# Editing a nanobody against an Fe-S metabolism associated protein

The target was an Fe-S metabolism associated domain-containing protein from Pseudidiomarina.

Target sequence: MGGREQRMRFLVQQAATLPTFSAVERDMAQEVFGCEARVWLLLNLRPDDTAEDSIEVRFDSESRVVKGLLALIQQAVDGASAQQVADYDLDAHLAALGLTDFVSSSRRNGLRAAVTLLKESAARPG

Starting nanobody, numbered sequentially along its chain: QVQLVESGGGLVQAEGSLRLSCLVSGDVFSLKMLGWYRQAPGKQREFVARILPLGSTAYADSVRGRFTISKDNSKKTLYLQMGSLQPEDTAVYYCRLGATRSYWGQGTQVTVSS

Folding the sequences together gives this model.
Amino acid sequence: MGGREQRMRFLVQQAATLPTFSAVERDMAQEVFGCEARVWLLLNLRPDDTAEDSIEVRFDSESRVVKGLLALIQQAVDGASAQQVADYDLDAHLAALGLTDFVSSSRRNGLRAAVTLLKESAARPG
Amino acid sequence: QVQLVESGGGLVQAEGSLRLSCLVSGDVFSLKMLGWYRQAPGKQREFVARILPLGSTAYADSVRGRFTISKDNSKKTLYLQMGSLQPEDTAVYYCRLGATRSYWGQGTQVTVSS
């Protein structure tokens, strides 16, 4: 049985790869507005001392399906430079995974809001 | 278990070329960032190049235009094509998989003679 059920199982599996944020982490996180489910973003702009232009990206959400989609975004951009984050194309990514028509318009708008916040945050020093 | 094995290092004269390879075991090769780093004696390990899962690349300023990072997902192999090599490029080169949780290779020595 392929199609919708297989894609849902894939997203649930991806959601399982993201640890749930602690209460402290959620207090430190930026919340993404415009999403039906709550979505949080944490950035670390220089996670080690290599003097590298590199960004640690972590997401969380209270929706398992949204969290699965965020896990795919996180994997694609974790460790990126600010310029690489700026160039990230969510729609192209969803198309490459065969998820364009699977994701509802409401969820897609929420993901766009999350990516917009990510790009804005990555472009600022602090 | 994820393992990374570098190869292709050696001794080369200035202005020469080398191609480094990094074979990665495990299912995560195509899903995470891959990168090359280097460490000269007495110095901190420094970033050289990075390629993201979707193919976007970034380079340290010191190697931009001379080095090219690439990957082959079917072979689970990361590459670094190094051209116009200078003595300052002499270092142990390491490959890295992942950012938040990363795995490192053992390194391969590159020595550029003047």
């Amino acid at each position: 049985m392929g199609g919708r059920e297989q894609r849902m199982r894939f997203l649930v599996q991806q959601a399982a790869t993201l640890p749930t944020f602690s209460a402290v982490e959620r207090d430190m996180a930026q919340e993404v507005f415009g999403c039906e489910a709550r979505v949080w973003l944490l950035l670390n702009l220089r996670p080690d001392d290599t003097a590298e232009d590199s960004i640690e990206v972590r997401f969380d959400s209270e929706s398992r399906v949204v969290k699965g989609l965020l896990a795919l975004i996180q994997q694609a951009v974790d460790g990126a430079s600010a310029q690489q984050v700026a160039d990230y194309d969510l729609d192209a990514h969803l198309a490459a995974l065969g998820l364009t028509d699977f994701v509802s318009s409401s969820r897609r708008n929420g993901l766009r809001a999350a990516v917009t916040l990510l790009k804005e945050s990555a472009a600022r020093p602090g | 278990q994820v393992q990374l094995v570098e190869s292709g290092g050696g001794l080369v004269q200035a202005e020469g070329s080398l191609r480094l390879s990094c074979l990665v075991s495990g299912d995560v090769f195509s899903l995470k960032m891959l990168g090359w780093y280097r460490q000269a004696p007495g110095k901190q390990r420094e970033f050289v190049a990075r390629i993201l899962p979707l193919g976007s690349t970034a380079y340290a300023d010191s190697v931009r235009g001379r080095f090219t990072i690439s990957k082959d997902n079917s072979k689970k192999t990361l590459y670094l094509q190094m051209g116009s090599l200078q003595p300052e490029d002499t270092a142990v080169y390491y490959c890295r998989l992942g950012a938040t949780r990363s795995y490192w290779g053992q390194g391969t020595q590159v020595t550029v003679s003047s």

All structures and changes in binding described here were predicted, not measured.

## Mutant 1: R50G and T100D

In the starting nanobody, the first baseline, Arg50 of CDR2 formed a salt bridge with target Glu52 and hydrogen bonds to target Gln84 and the backbones of Asp53 and Gly79. Thr100 of CDR3 hydrogen-bonded to target Glu56 and Asp78.

With R50G and T100D, computed binding went down steeply, and no reliable pose emerged. Glycine removed a positive charge and aspartate added a negative one, so either could have suited this acidic surface poorly.

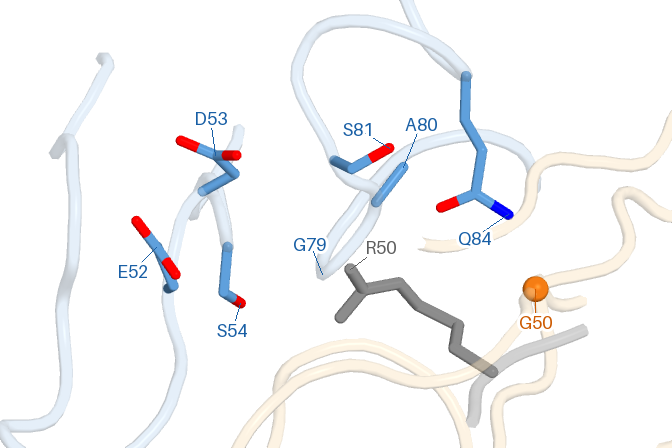
R50G is shown with the old side chain in gray, the new residue in orange and target residues, including Glu52, Gly79 and Gln84, in blue. Dashes in these pictures mark polar contacts in a single prediction; a bond that most other predictions lack is treated as absent in the text.

## Mutant 2: L52I and S56K

Both edits fell in CDR2, where Leu52 lay against target Ala80 and Gln84, and Ser56 hydrogen-bonded to that glutamine through both side chain and backbone.

The mutant came out far behind in the prediction. Binder Ile52 only grazed the target, and Lys56 kept just the backbone bond. A looser hold on target Gln84 was a likely cause.

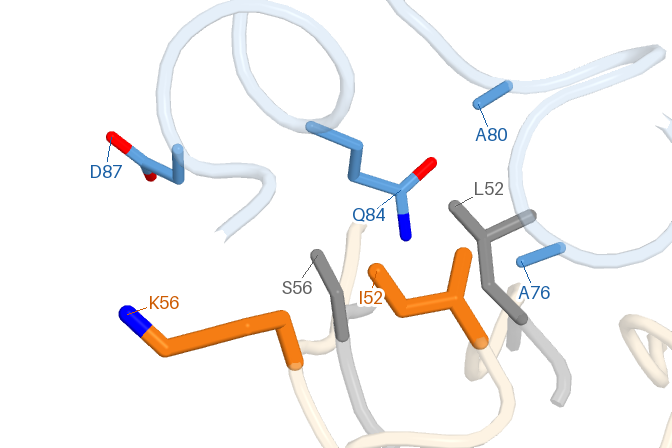
L52I and S56K are shown with target Ala76, Ala80 and Gln84.

## Mutant 3: M33Y and A99K

Met33 of CDR1 brushed target Asp78, while Ala99 of CDR3 rested against it.

The predicted effect of enlarging both was negative. Tyr33 gained a hydrogen bond to target Glu52, and both new side chains reached target Gly79, but binder Tyr37, Arg50 and Leu52 each lost packing. The added bulk may have displaced more useful contacts.

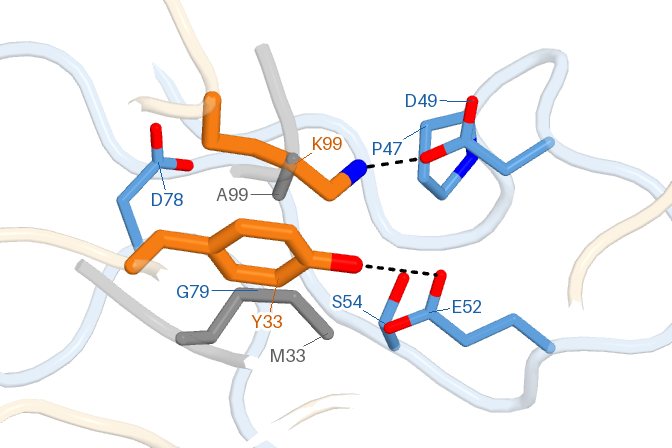
M33Y and A99K appear with target Glu52, Asp78 and Gly79.

## Mutant 4: K32Y and A99S

Lys32 of CDR1 scarcely reached target Gln75, and Ala99 of CDR3 sat against target Asp78.

This pair was expected to help, and it became the baseline. Tyr32 packed against target Gln75 and hydrogen-bonded to it, while Ser99 kept alanine's contact. Binder Leu31 now met target Phe10, and binder Met33 formed a backbone-to-backbone hydrogen bond with target Gln75. These gains suggested a better-seated CDR1, although neither edit was tested alone.

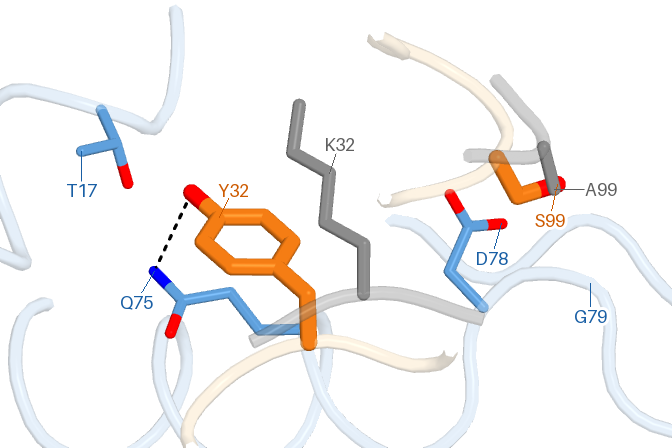
K32Y and A99S are shown with target Gln75, Asp78 and Gly79.

## Mutant 5: L31P and R50Y

Binder Leu31 leaned on target Phe10. Binder Arg50 paired with target Glu52 and also contacted target Gly79, Ala80 and Gln84.

The predicted effect was strongly negative, and the nanobody could not be placed with confidence. Tyrosine, like glycine earlier, could not supply the salt bridge, a plausible reason for both losses. Proline may also have distorted CDR1.

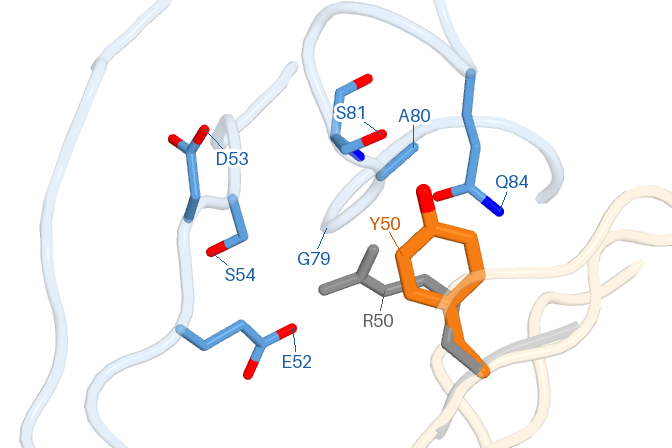
R50Y is laid onto the baseline pose among target Glu52, Gly79, Ala80 and Gln84.

## Mutant 6: L52M and L54Q

These CDR2 leucines covered neighboring patches: Leu52 touched target Ala80 and Gln84, and Leu54 touched Ala92 and His93 on a target helix.

Computed binding went down. Both new side chains reached target Tyr88, and Gln54 hydrogen-bonded to the backbone of target Asp89, but they left target Ala80, Ala92 and His93. The new contacts apparently did not repay the lost leucine packing.

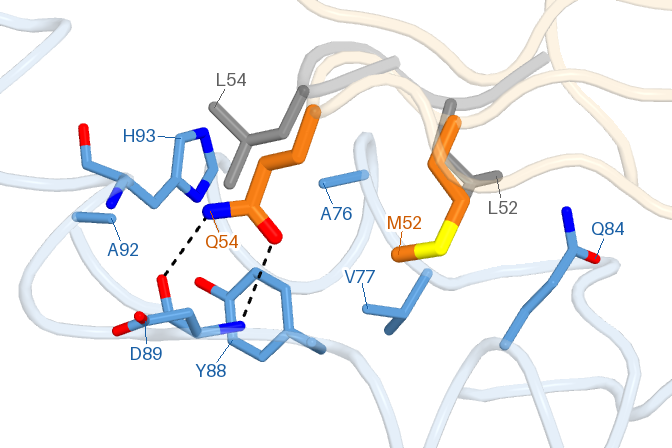
L52M and L54Q appear with target Gln84, Tyr88, Asp89 and His93.

## Mutant 7: L52T and S99D

Binder Leu52 lay on target Ala80 and Gln84, and binder Ser99 on target Asp78.

The mutant came out about level in the prediction, so the baseline stayed. Thr52 retained contact with target Gln84. Asp99 formed a salt bridge with target Arg46 but sat near the like charge of target Asp78, so gains and penalties may have canceled.

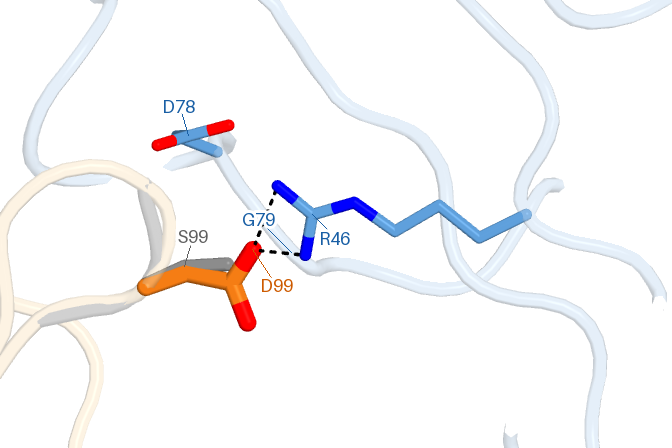
S99D is shown with target Arg46, Asp78 and Gly79.

## Mutant 8: L52H and A58S

In CDR2, Leu52 packed against target Ala80 and Gln84, while Ala58 only skimmed the latter.

These edits were expected to hurt badly. His52 contacted target Ala76 and Tyr88 instead, Ser58 remained peripheral, and binder Tyr32 lost its hydrogen bond to target Gln75. Accommodating the histidine ring may have disturbed CDR1.

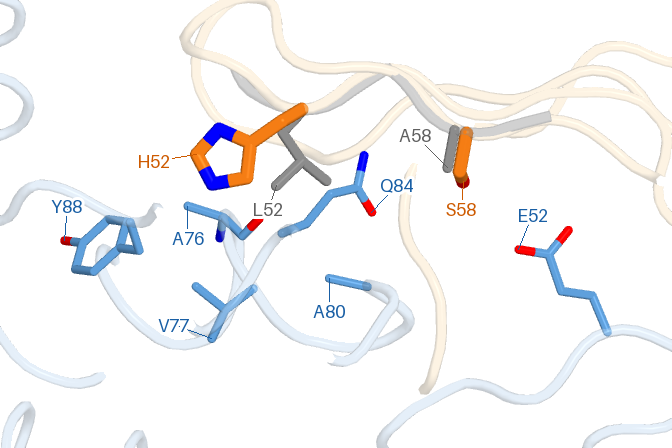
L52H and A58S appear with target Ala76, Ala80, Gln84 and Tyr88.

## Mutant 9: M33I and L34M

In CDR1, Met33 bonded to the backbone of target Gln75 and touched target Gly79. Its neighbor Met33-adjacent Leu34 had no lasting contact with the target.

Computed binding went up, and both edits entered the baseline. Ile33 kept the backbone bond and packed across Asp78, Gly79 and Ala80 of the target loop, while Met34 stayed out of contact. The compact, branched isoleucine probably fitted this loop better, though an indirect contribution from binder Met34 remained possible.

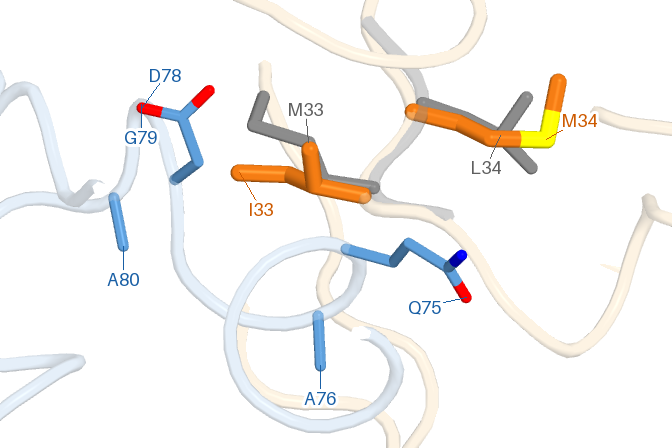
M33I and L34M are shown with target Gln75, Asp78, Gly79 and Ala80.

## Mutant 10: S99G and R101S

In CDR3, Ser99 rested on target Asp78, and Arg101 made glancing contact with target Thr17 and Pro19.

The mutant came out ahead in the prediction and became the baseline. Both edited positions touched the target less, yet binder Tyr37 gained packing against target Glu52, as did binder Thr100 against target Glu56. Trimming the loop may have let these residues settle closer.

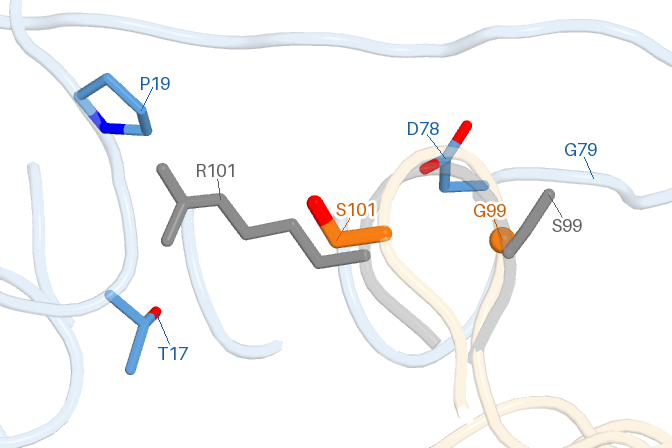
S99G and R101S appear with target Thr17, Pro19 and Asp78.

## Mutant 11: Y32F and L52E

Binder Tyr32 hydrogen-bonded to target Gln75, and binder Leu52 covered target Ala80 and Gln84.

Computed binding dropped sharply, leaving no dependable pose to inspect. Phenylalanine lacked the tyrosine hydroxyl, and glutamate put a negative charge into a packing site on an already acidic surface. Either could have been responsible.

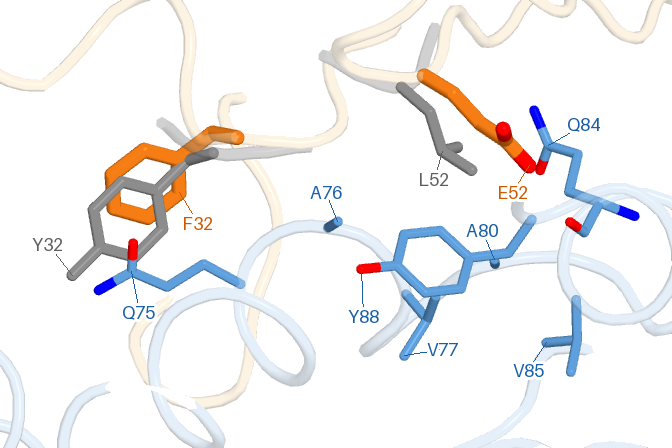
Y32F and L52E are shown with target Gln75, Ala80 and Gln84.

## Mutant 12: Y32P and T57S

Tyr32 of CDR1 held target Gln75 by packing and a hydrogen bond, whereas Thr57 of CDR2 hardly met target Gln84.

The pair came out behind in the prediction. Pro32 still touched target Gln75 but made no hydrogen bond, and Ser57 remained marginal. The missing bond, or proline's constraint on the loop, seemed the likelier cause.

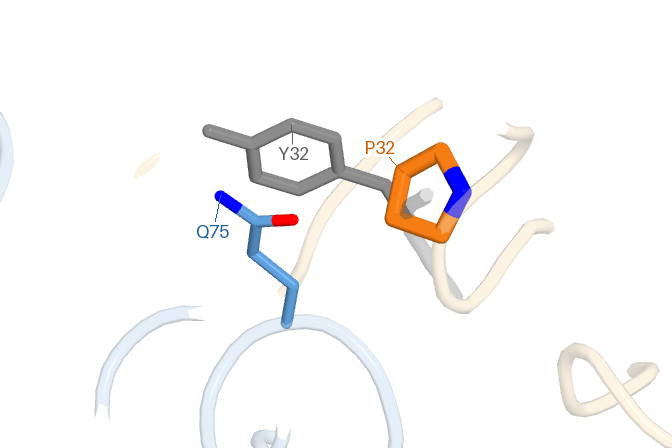
Y32P is shown beside target Gln75.

## Mutant 13: L31D and R96H

Leu31 of CDR1 lay against target Phe10. Arg96 of CDR3 had formed salt bridges in the starting design but had no persistent target contact in this baseline.

The predicted effect was large and negative, and the pose was uncertain. Aspartate was probably a poor partner for an aromatic ring, and losing arginine may have weakened long-range attraction to the acidic site.

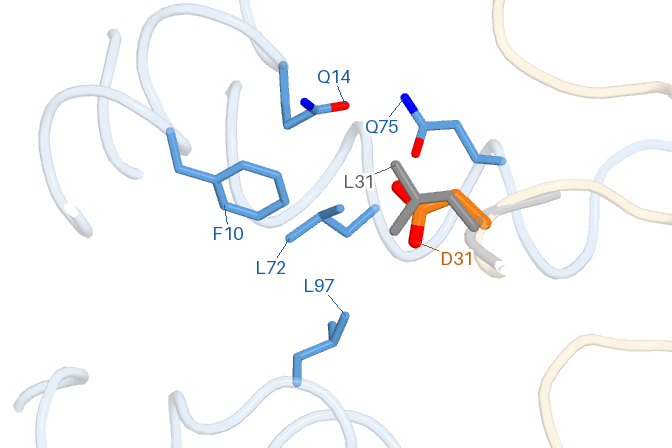
L31D is laid onto the baseline pose near target Phe10, Leu72 and Leu97.

## Mutant 14: Y32L and I33F

Both CDR1 residues hydrogen-bonded to target Gln75, and Ile33 also lay along the target loop from Asp78 to Ala80.

The prediction put this mutant far behind and gave no trustworthy pose. Leucine had no hydrogen-bonding side chain, and phenylalanine, like tyrosine earlier, may have been too bulky for binder position 33.

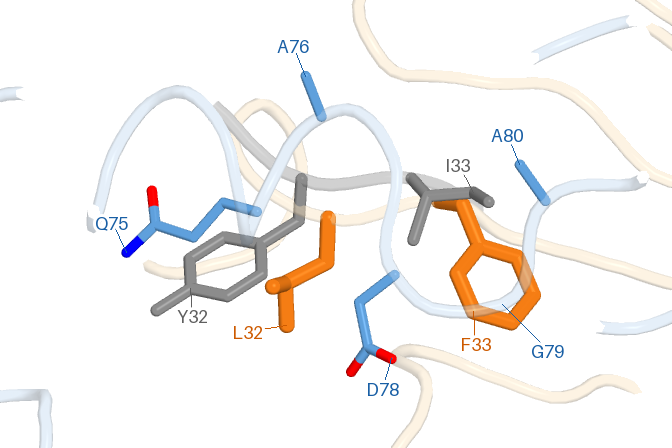
Y32L and I33F appear with target Gln75, Asp78, Gly79 and Ala80.

## Mutant 15: L52S and T100N

Binder Leu52 contacted target Ala80 and Gln84. Binder Thr100 packed against target Glu56 and bonded to target Asp78 through both backbone and side chain.

The edits were expected to hurt. Ser52 made only faint contact, Asn100 moved its side-chain bond to target Glu56, and binder Ile33 lost target Asp78 and Gly79. Thinner packing around that loop probably contributed.

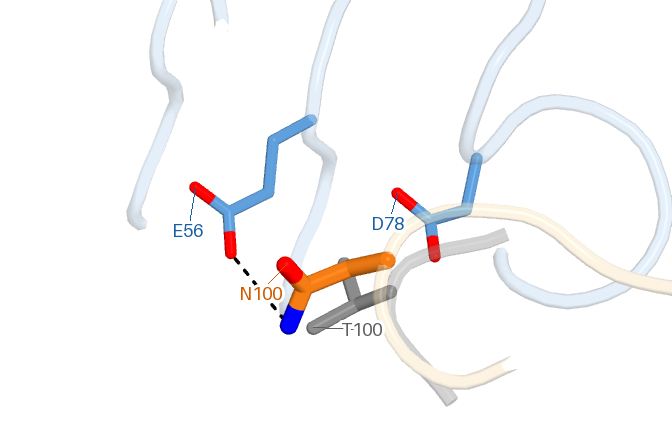
T100N is shown with target Glu56 and Asp78.

## Mutant 16: I33P and L54P

Binder Ile33 bonded to the backbone of target Gln75 and covered the adjoining loop, while binder Leu54 rested on target Ala92 and His93.

Computed binding fell a long way. Pro33 touched only target Ala76, Pro54 lay on target Tyr88 and His93, and binder Tyr32 and Tyr37 lost their hydrogen bonds. The backbone bond at binder position 33 also vanished, plausibly because proline lacks an amide hydrogen and restricts loop shape.

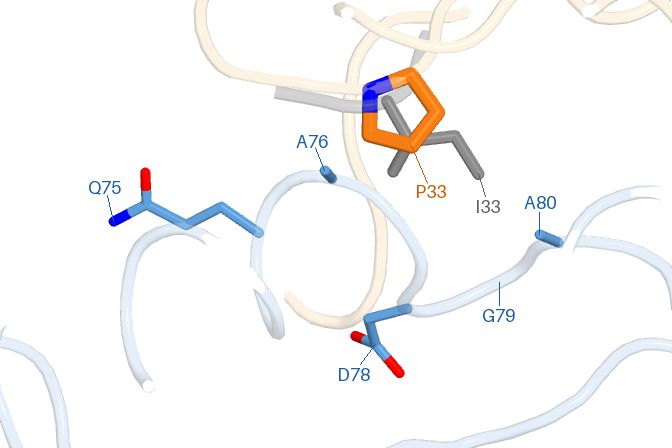
I33P appears with target Gln75, Ala76 and Gly79.

## Mutant 17: S30D and T57A

Ser30 of CDR1 had no regular target partner, and Thr57 of CDR2 just brushed target Gln84.

Predicted binding was essentially unchanged, and the baseline was kept. Asp30 and Ala57 remained as peripheral as their predecessors, which probably explained the tolerance despite some shifts in packing elsewhere.

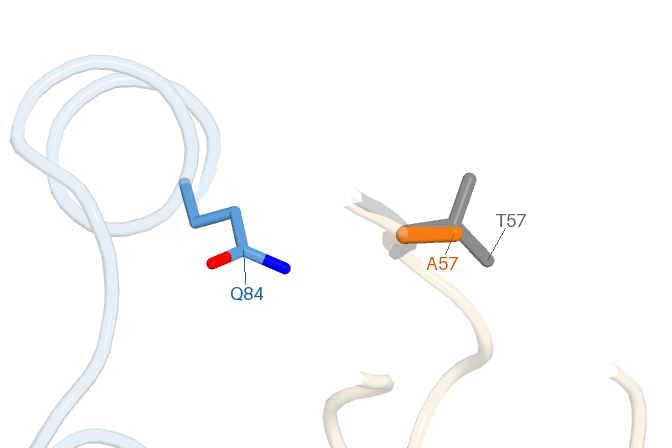
T57A is shown beside target Gln84.

## Mutant 18: Y32R and L54I

Binder Tyr32 engaged target Gln75, and binder Leu54 lay against target Ala92 and His93.

The predicted effect was negative. Arg32 preserved both the packing and the hydrogen bond, while Ile54 exchanged target Ala92 for Tyr88. Such similar contacts did not clearly explain the loss.

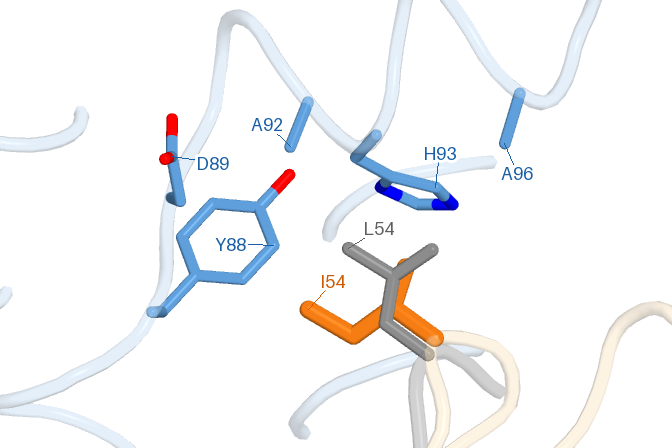
L54I appears with target Tyr88, Ala92 and His93.

## Mutant 19: L31F and L52F

Leu31 of CDR1 touched target Phe10, and Leu52 of CDR2 touched target Ala80 and Gln84.

Two phenylalanines were expected to hurt severely, and no convincing pose was found. Since both positions stayed hydrophobic, size or shape was the likely problem at one or both.

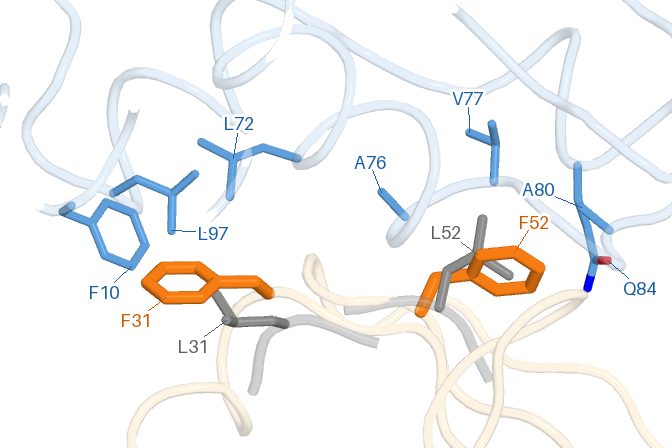
L31F and L52F are shown with target Phe10, Leu72, Ala80 and Gln84.

## The design with K32Y, M33I, L34M, A99G and R101S

Mutant 10 was the best design overall and came out far ahead of the start in the prediction, with a confidently modelled interface. It accumulated the edits of mutants 4, 9 and 10, with position 99 passing from alanine through serine to glycine.

Final sequence: QVQLVESGGGLVQAEGSLRLSCLVSGDVFSLYIMGWYRQAPGKQREFVARILPLGSTAYADSVRGRFTISKDNSKKTLYLQMGSLQPEDTAVYYCRLGGTSSYWGQGTQVTVSS

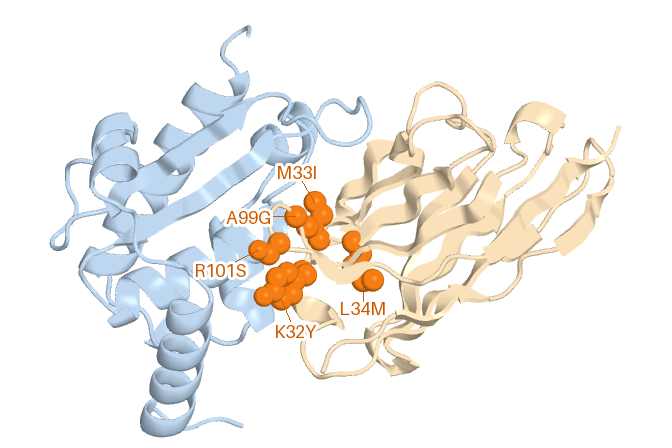
The final complex is shown with the target in pale blue, the binder in pale orange and side chains that differ from the start as orange spheres.

## What this target wants from a binder

Because edits came in pairs, preferences at single positions remained inferences. In CDR1, the predictions favored leucine at 31 against target Phe10, tyrosine at 32 against target Gln75, and isoleucine at 33, bonding to the backbone of that glutamine while covering target Asp78 to Ala80.

In CDR2, they favored arginine at 50 opposite target Glu52, which framework Tyr37 and Phe47 also contacted. Leucine suited position 52, against target Ala80 and Gln84, although threonine was tolerated in one pairing. Leucine also suited position 54, against target Ala92 and His93, and serine at 56 supplied hydrogen bonds to target Gln84. In CDR3, small residues at 99 and 101 were favored around Thr100, which held target Glu56 and Asp78.

The predictions argued against designs that removed binder Arg50, put proline at 31, 32, 33 or 54, placed aromatic rings at 31, 33 or 52, or added acidic side chains at 31, 52 or 100. Peripheral positions 30 and 57 appeared more forgiving. Overall, they favored close packing by moderately sized side chains around an intact salt bridge and intact hydrogen bonds.